Student: How can a small helical binder cover a greasy patch whose rim is lined with charges and exposed backbone? That is the site on this type IV restriction endonuclease Mrr domain-containing protein from Hyphomicrobiales.

The target: MISEDKYIEMLAAALQRATIPDADVQWNVKVGTRQFDVLATIAAGMHKILIGYEVKNKTRPVAVDAIDAFVTKTRDAGVNKAVFVSRSGFQSGAITVAAKHNIDLFQIDLLPDGLPGVSKT

The starting 66-residue binder: SAKQRRLKRTIRIVQRQFKKQIEDYRKKGDKKNLKEYKKDVKDIKKIWKKHLRKNGVPVSEVKELN

The predicted pose of the binder on its target:
């Protein structure tokens, strides 16, 4: 049976794919030495645009240190757009740092009906 | 009800994207990821069918689950 973490990751990726027609979406993908939970690739003529996703399914809001690590990972891998998805939201310091680095933040939660509610932070 | 409409709409959107991803794996000839992804999608459909029934929505109202 699929784990809850994998379930949330697949829902998050599908909802993001729905906003970007023709995106190629891959799971647990290495770019160089860096591992991403989800990687979306968009062909733009002869070019490729990479969108890297991190998904956190923890009970506490995401802190600055997690955003700092994600900034380093996305910069090192050369990802064009970074997206961080959290179940429990983000601390205010994390939001400030993410905005500075143009990282989009989303909160996903399983509603009582068992499906996701997604909001942009 | 608004909850029932949200449930059906979300399942339809997500399942459509799952089908697109399955087709992409087929076009690439990626047999291993295709097999694993289809297994995970099957598990997700079981979860969704349970939530539809719990919320009084007949599974037949969401054709994407077939």
């Amino acid at each position: 049976m699929i784990s809850e973490d994998k379930y949330i990751e697949m829902l998050a990726a599908a909802l993001q794919r729905a906003t970007i027609p023709d995106a190629d979406v891959q799971w647990n993908v290495k770019v160089g030495t860096r591992q991403f939970d989800v990687l979306a690739t968009i062909a733009a003529g002869m070019h490729k645009i990479l969108i890297g996703y991190e998904v956190k399914n923890k009970t506490r809001p995401v802190a600055v240190d997690a955003i700092d690590a994600f900034v380093t990972k996305t910069r090192d891998a050369g990802v064009n757009k970074a997206v961080f998805v959290s179940r429990s939201g983000f601390q205010s310091g994390a939001i400030t740092v993410a905005a500075k680095h143009n990282i989009d933040l989303f909160q996903i939660d399983l509603l009582p009906d068992g499906l996701p509610g997604v909001s942009k932070t | 009800s608004a909850k029932q409409r949200r449930l059906k709409r979300t399942i339809r959107i997500v399942q459509r994207q799952f089908k697109k991803q399955i087709e992409d794996y087929r076009k690439k000839g990626d047999k291993k990821n295709l097999k694993e992804y289809k297994k995970d999608v099957k598990d997700i459909k079981k979860i969704w069918k349970k939530h539809l029934r719990k919320n009084g929505v007949p599974v037949s109202e969401v054709k994407e689950l077939n």

Tutor: It has to bury the nonpolar side chains while leaving the polar groups partners or water. Every structure and binding effect here is computed, not measured. We compare each design with the parent, the best one so far.

Student: What about K20Y in the binder's first helix, with D40L in its second?

Tutor: Predicted binding is stronger, and this becomes the parent. Lys20 only grazes target Arg17, whereas tyrosine lies against it and hydrogen-bonds to target Asp24. Leu40 gives up aspartate's salt bridge to target Lys6 but nestles among Ile2, Lys6, Met10 and Trp27, largely nonpolar surroundings. Either replacement could contribute.

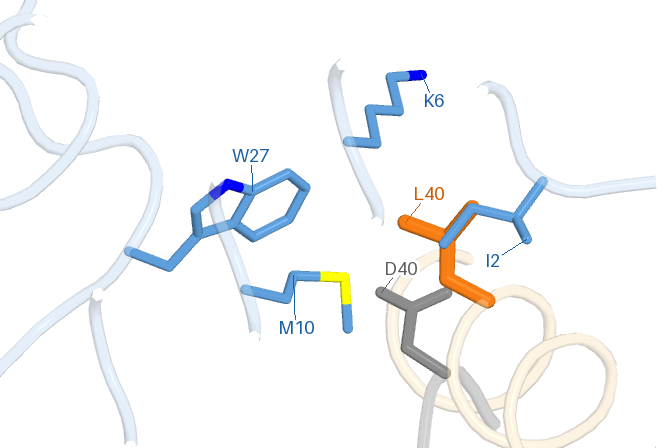
D40L beside target Ile2, Lys6, Met10 and Trp27, with the old side chain gray, the new one orange and target residues blue. Each close-up shows one of several predicted models, with close polar atoms joined by dashes; only those that persist from model to model count as bonds in the text.

Student: And I44V with H51L, both in the second helix?

Tutor: That design scores below the parent. The shorter Val44 keeps target Tyr7 and Met10 but no longer reaches Ile2. Leu51 still touches target Gly114 but cannot make histidine's hydrogen bond to the Asp113 backbone. Both losses may matter.

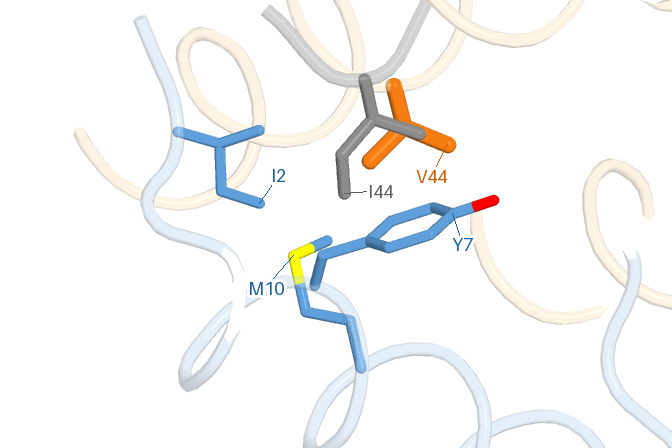
I44V with target Ile2, Tyr7 and Met10.

Student: What happens with L7K and Y25W in the first helix?

Tutor: The pair is expected to hurt badly. Leu7 rests on target Asp113 and Leu115, while Tyr25 only brushes target Trp27. The new design has no reliable pose, so contacts cannot tell us why.

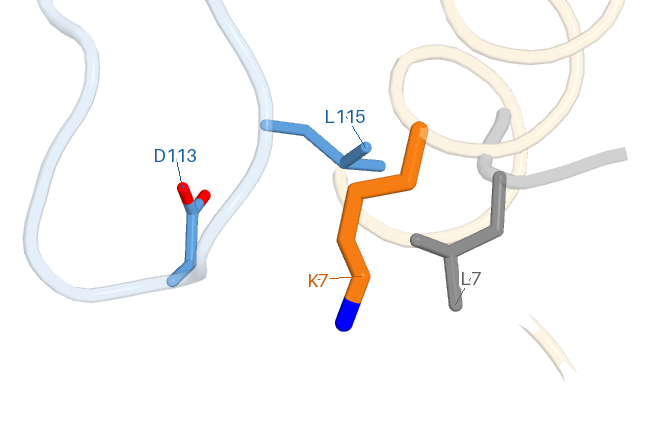
L7K near target Asp113 and Leu115.

Student: Suppose the only replacement is L7A.

Tutor: The modelled interaction gets much stronger, making this the new parent. Unlike leucine, alanine hardly touches the target, just skimming Leu115 and Pro116. Binder Lys3 takes over from Arg6 in a salt bridge to target Asp113, and binder Thr10 moves from target Leu115 to Pro116 and Gly117. Removing bulk probably lets this target loop settle more favorably against the helix.

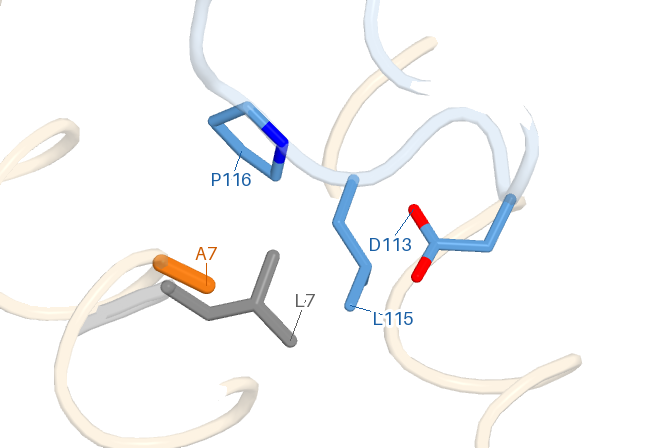
L7A beside target Asp113, Leu115 and Pro116.

Student: How does Q17D fare with Y20K?

Tutor: It is a far poorer predicted binder. Asp17 gains a salt bridge to target Arg17 but loses glutamine's hydrogen bond to the target's Val25 backbone. Lys20 bonds to the backbone of target Pro21, abandoning tyrosine's contacts with Arg17 and Asp24. The new charge pair apparently cannot compensate.

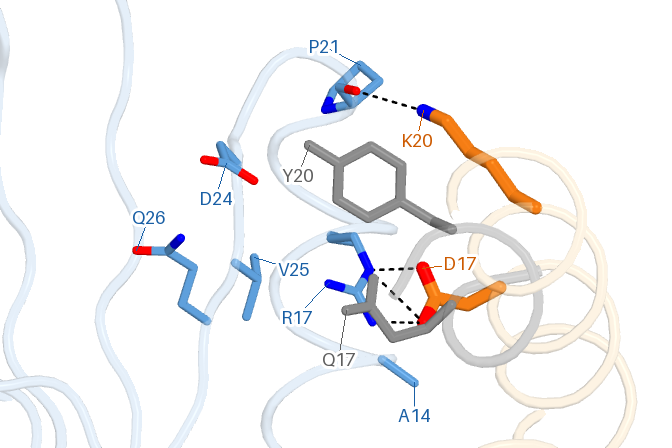
Q17D and Y20K among target Ala14, Arg17, Pro21, Asp24, Val25 and Gln26.

Student: What of Q21N and D24E, further along that helix?

Tutor: They score far below the parent, with no dependable pose. In the parent, Gln21 hydrogen-bonds to target Gln26 and the Trp27 backbone, and binder Asp24 leans on that same Gln26. Asparagine may be too short to reach, though the glutamate could also be responsible.

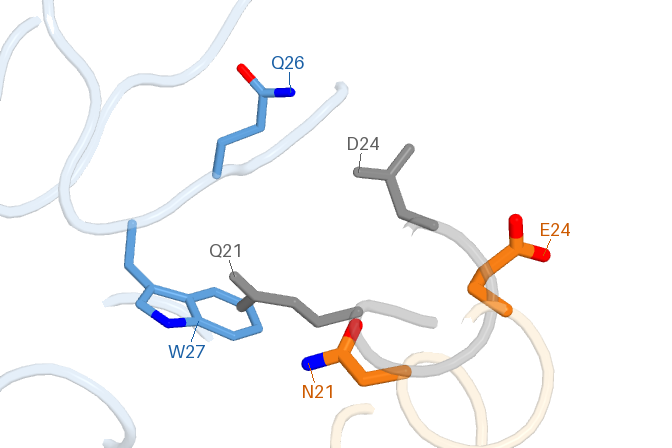
Q21N and D24E near target Gln26 and Trp27.

Student: And Y20K by itself?

Tutor: Predicted binding is much weaker. Lysine scarcely meets target Arg17, and tyrosine's contact with target Asp24 disappears. A flat ring probably suits the arginine better than a flexible chain of like charge. Here the loss belongs to position 20 alone.

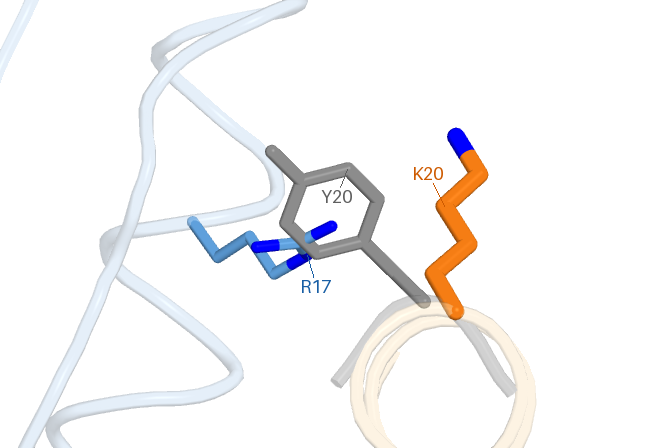
Y20K near target Arg17, with the old binder laid onto the new pose.

Student: Take Q17T with L52Y in the second helix.

Tutor: The modelled interaction weakens sharply. Thr17 bonds to the backbone of target Ala14 instead of Val25. Leu52 makes only glancing contact with target Leu115, and tyrosine finds no lasting partner. The binder also shifts, so the cause is hard to localize.

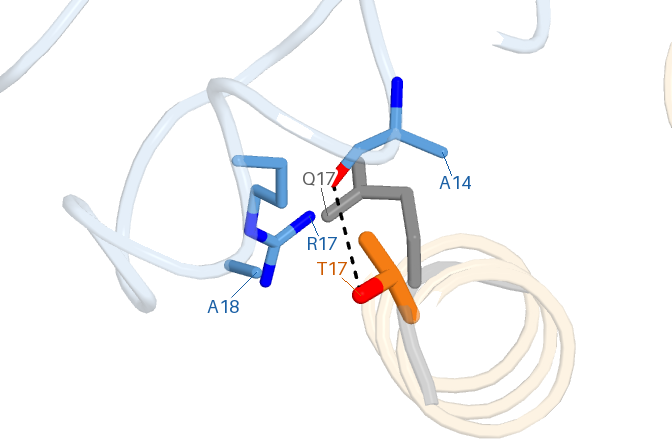
Q17T with target Ala14, Arg17 and Ala18, the old binder overlaid on the new pose.

Student: What do Y25M and D43V do?

Tutor: Together they are expected to hurt greatly. Met25 touches target Trp27 more fully than tyrosine does. But Asp43 sits against target Met1 and Ile2 and bonds to the Ile2 backbone, which valine's side chain cannot do. Valine meets target Ser3 instead, in a shifted pose, perhaps because that anchor is gone.

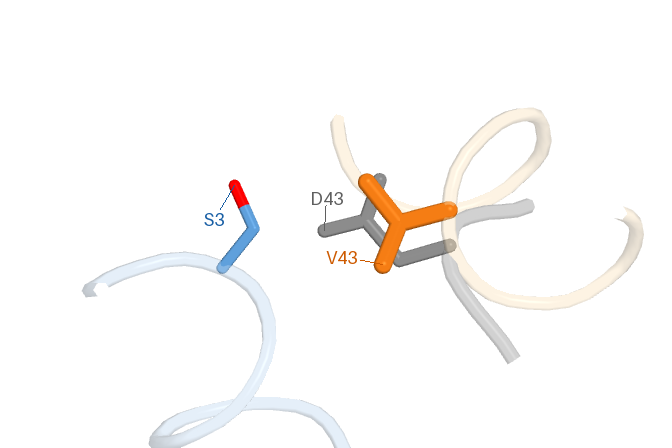
D43V near target Ser3, with the old binder superimposed on the new pose.

Student: How about W48M in the second helix?

Tutor: This design falls far below the parent's score and has no trustworthy pose. Trp48 hydrogen-bonds to target Tyr7 and rests on Pro116, linking the target's helix and loop. Methionine lacks both the broad ring and the hydrogen-bond donor, which plausibly explains the drop.

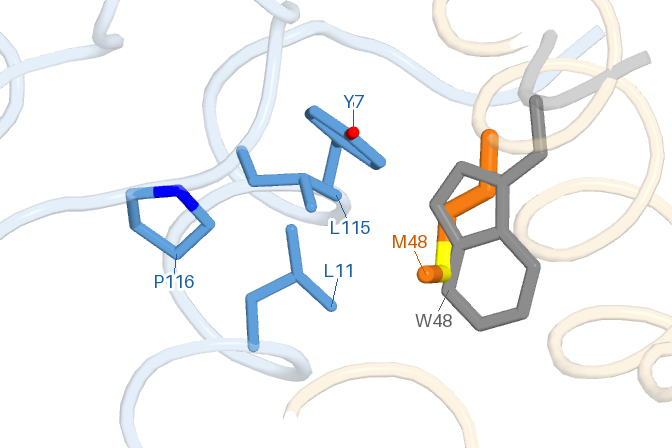
W48M among target Tyr7, Leu11, Leu115 and Pro116.

Student: Consider A7M with Q21L.

Tutor: Predicted binding is far weaker, and the placement is too uncertain to read new contacts. Methionine restores bulk beside target Leu115 and Pro116, while leucine cannot make glutamine's hydrogen bonds to target Gln26 and Trp27. Either could be costly.

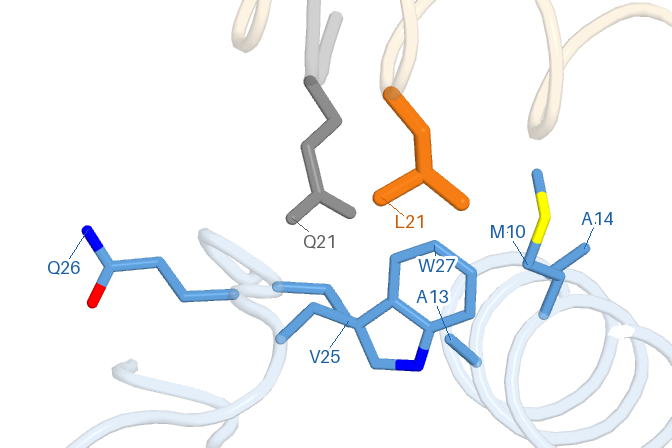
Q21L with target Met10, Ala13, Ala14, Val25, Gln26 and Trp27.

Student: And Q17E with L52R?

Tutor: That makes a much poorer predicted binder, with an altered pose. Glu17 matches glutamine's length and pairs with target Arg17, yet loses the bond to the target's Val25 backbone, perhaps because a carboxylate cannot donate a hydrogen bond. Arg52 trades leucine's faint touch on target Leu115 for nothing stable, and may share the blame.

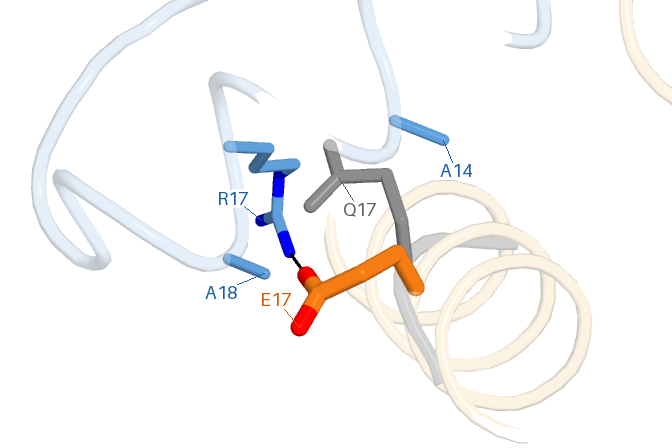
Q17E beside target Ala14, Arg17 and Ala18, with the old binder laid onto the new pose.

Student: What if Y20K comes with W48F?

Tutor: It scores below the parent. Lys20 again hardly engages target Arg17 or Asp24. Phe48 loses tryptophan's hydrogen bond but lies against target Tyr7, Leu11 and Leu115. The drop is milder than with Y20K alone, suggesting that phenylalanine is tolerated and may even help alongside Lys20.

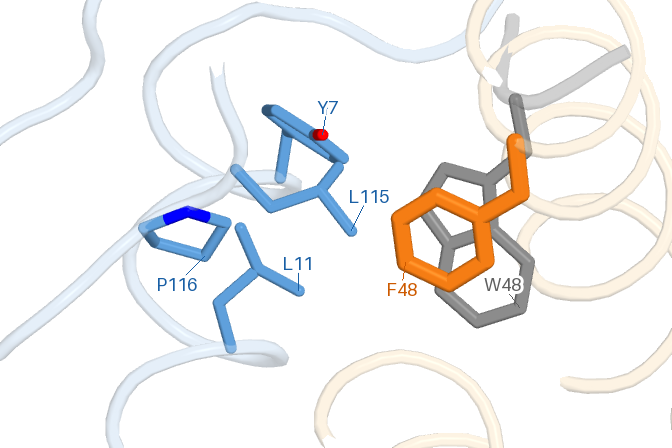
W48F among target Tyr7, Leu11, Leu115 and Pro116.

Student: How does Q21E do with N55T in the second helix?

Tutor: The modelled interaction gets far weaker. Glu21 turns to a salt bridge with target Arg17, leaving Gln26 and Trp27. Thr55 touches target Asp113 but loses asparagine's bond to its backbone and the contact with Leu115. Both give up backbone hydrogen bonds, a possible reason.

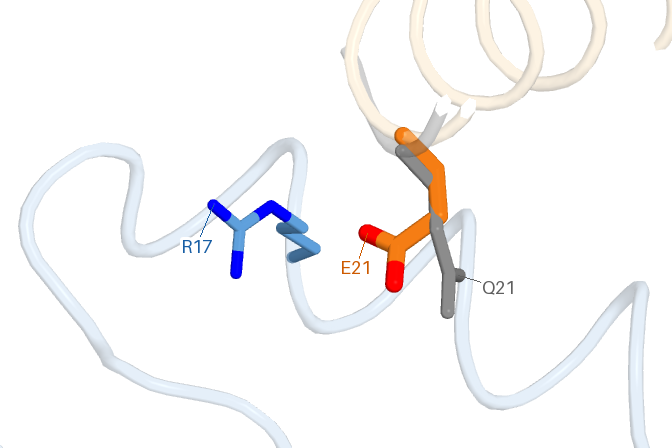
Q21E near target Arg17, with the old binder overlaid on the new pose.

Student: What about Y20F?

Tutor: Predicted binding is essentially unchanged, and the parent stays. Phenylalanine still lies on target Arg17 but has no hydroxyl to bond with target Asp24. Given the lysine result, the ring seems to be what counts.

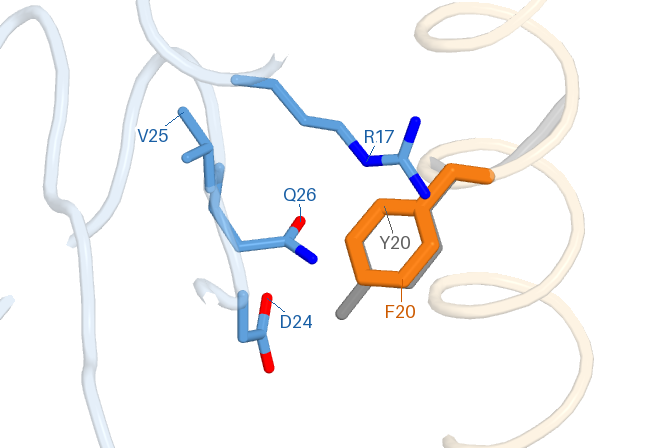
Y20F with target Arg17, Asp24, Val25 and Gln26.

Student: And Y37F with I44W, both in the second helix?

Tutor: They are expected to hurt a great deal. Phe37 keeps tyrosine's contacts with target Met10 and Trp27. Trp44 keeps isoleucine's, adding target Leu11 and a bond to the Tyr7 backbone. Those local contacts don't explain the loss, though binder Lys3, Arg6 and Thr10 lose contacts with the target loop, so bulk may disturb the fit.

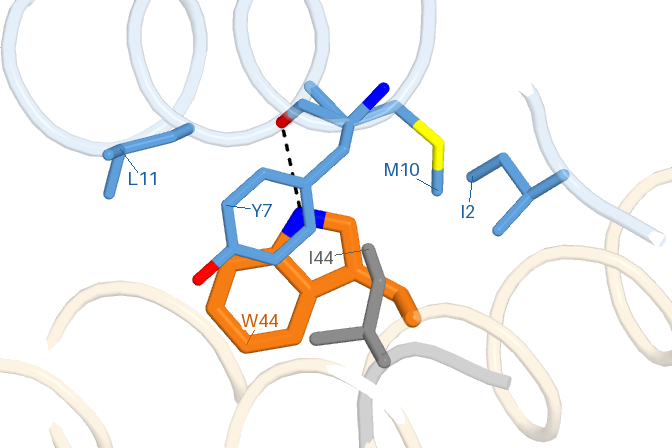
I44W among target Ile2, Tyr7, Met10 and Leu11.

Student: What comes of A7M with F18L?

Tutor: The design scores far below the parent. Met7 lies on target Asp113 and Leu115, as leucine did, while binder Thr10 and Ile11 lose target Gly117 and Pro116, respectively. Leu18, like phenylalanine, only grazes target Met10. Crowding at position 7 is plausible, but F18L may contribute.

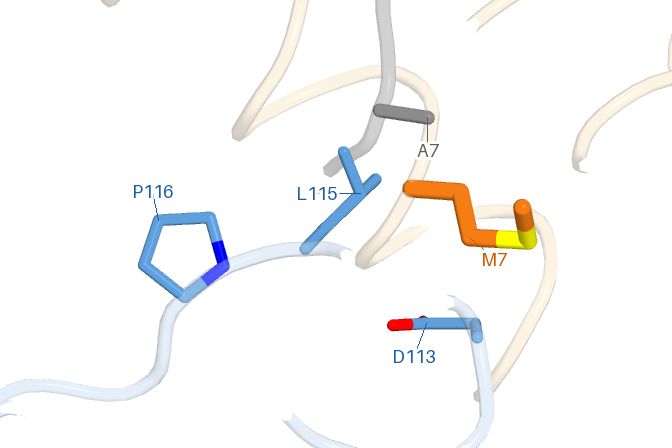
A7M beside target Asp113, Leu115 and Pro116.

Student: Which design comes out best overall?

Tutor: The one carrying K20Y, D40L and L7A. It is a far better predicted binder than the start, with a confidently modelled interface.

Its sequence: SAKQRRAKRTIRIVQRQFKYQIEDYRKKGDKKNLKEYKKLVKDIKKIWKKHLRKNGVPVSEVKELN

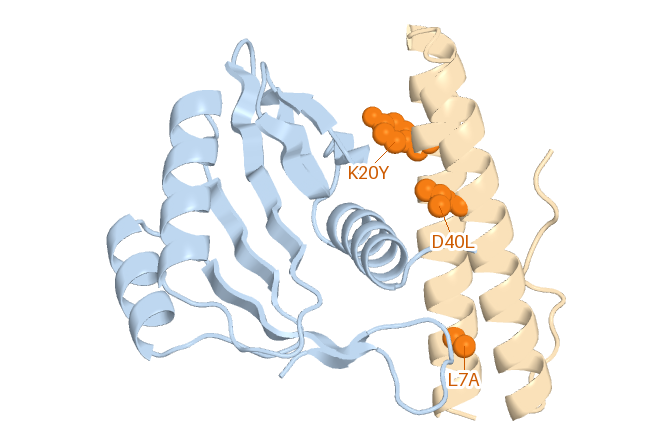
The final complex, with the target pale blue, the binder pale orange and side chains that differ from the start as orange spheres.

Student: So what does this target want from a binder?

Tutor: On the binder's first helix, the predictions favor a small residue at 7, beside the target's Leu115 and Pro116, and an aromatic ring at 20 against target Arg17, with the hydroxyl optional. They also favor glutamines at 17 and 21, bonding to the target's strand, although those positions change only in paired replacements.

On the second helix, they favor tryptophan at 48 between the target's helix and loop, with phenylalanine a possible alternative. Paired evidence supports Leu40 and Ile44, medium-sized nonpolar side chains over target Ile2 and Met10, and polar Asp43 and Asn55 to bond with the target's backbone.

The predictions argue against bulk at 7, lysine at 20, methionine at 48 and probably tryptophan at 44. They also discourage trading either glutamine's hydrogen bonds for a salt bridge to target Arg17.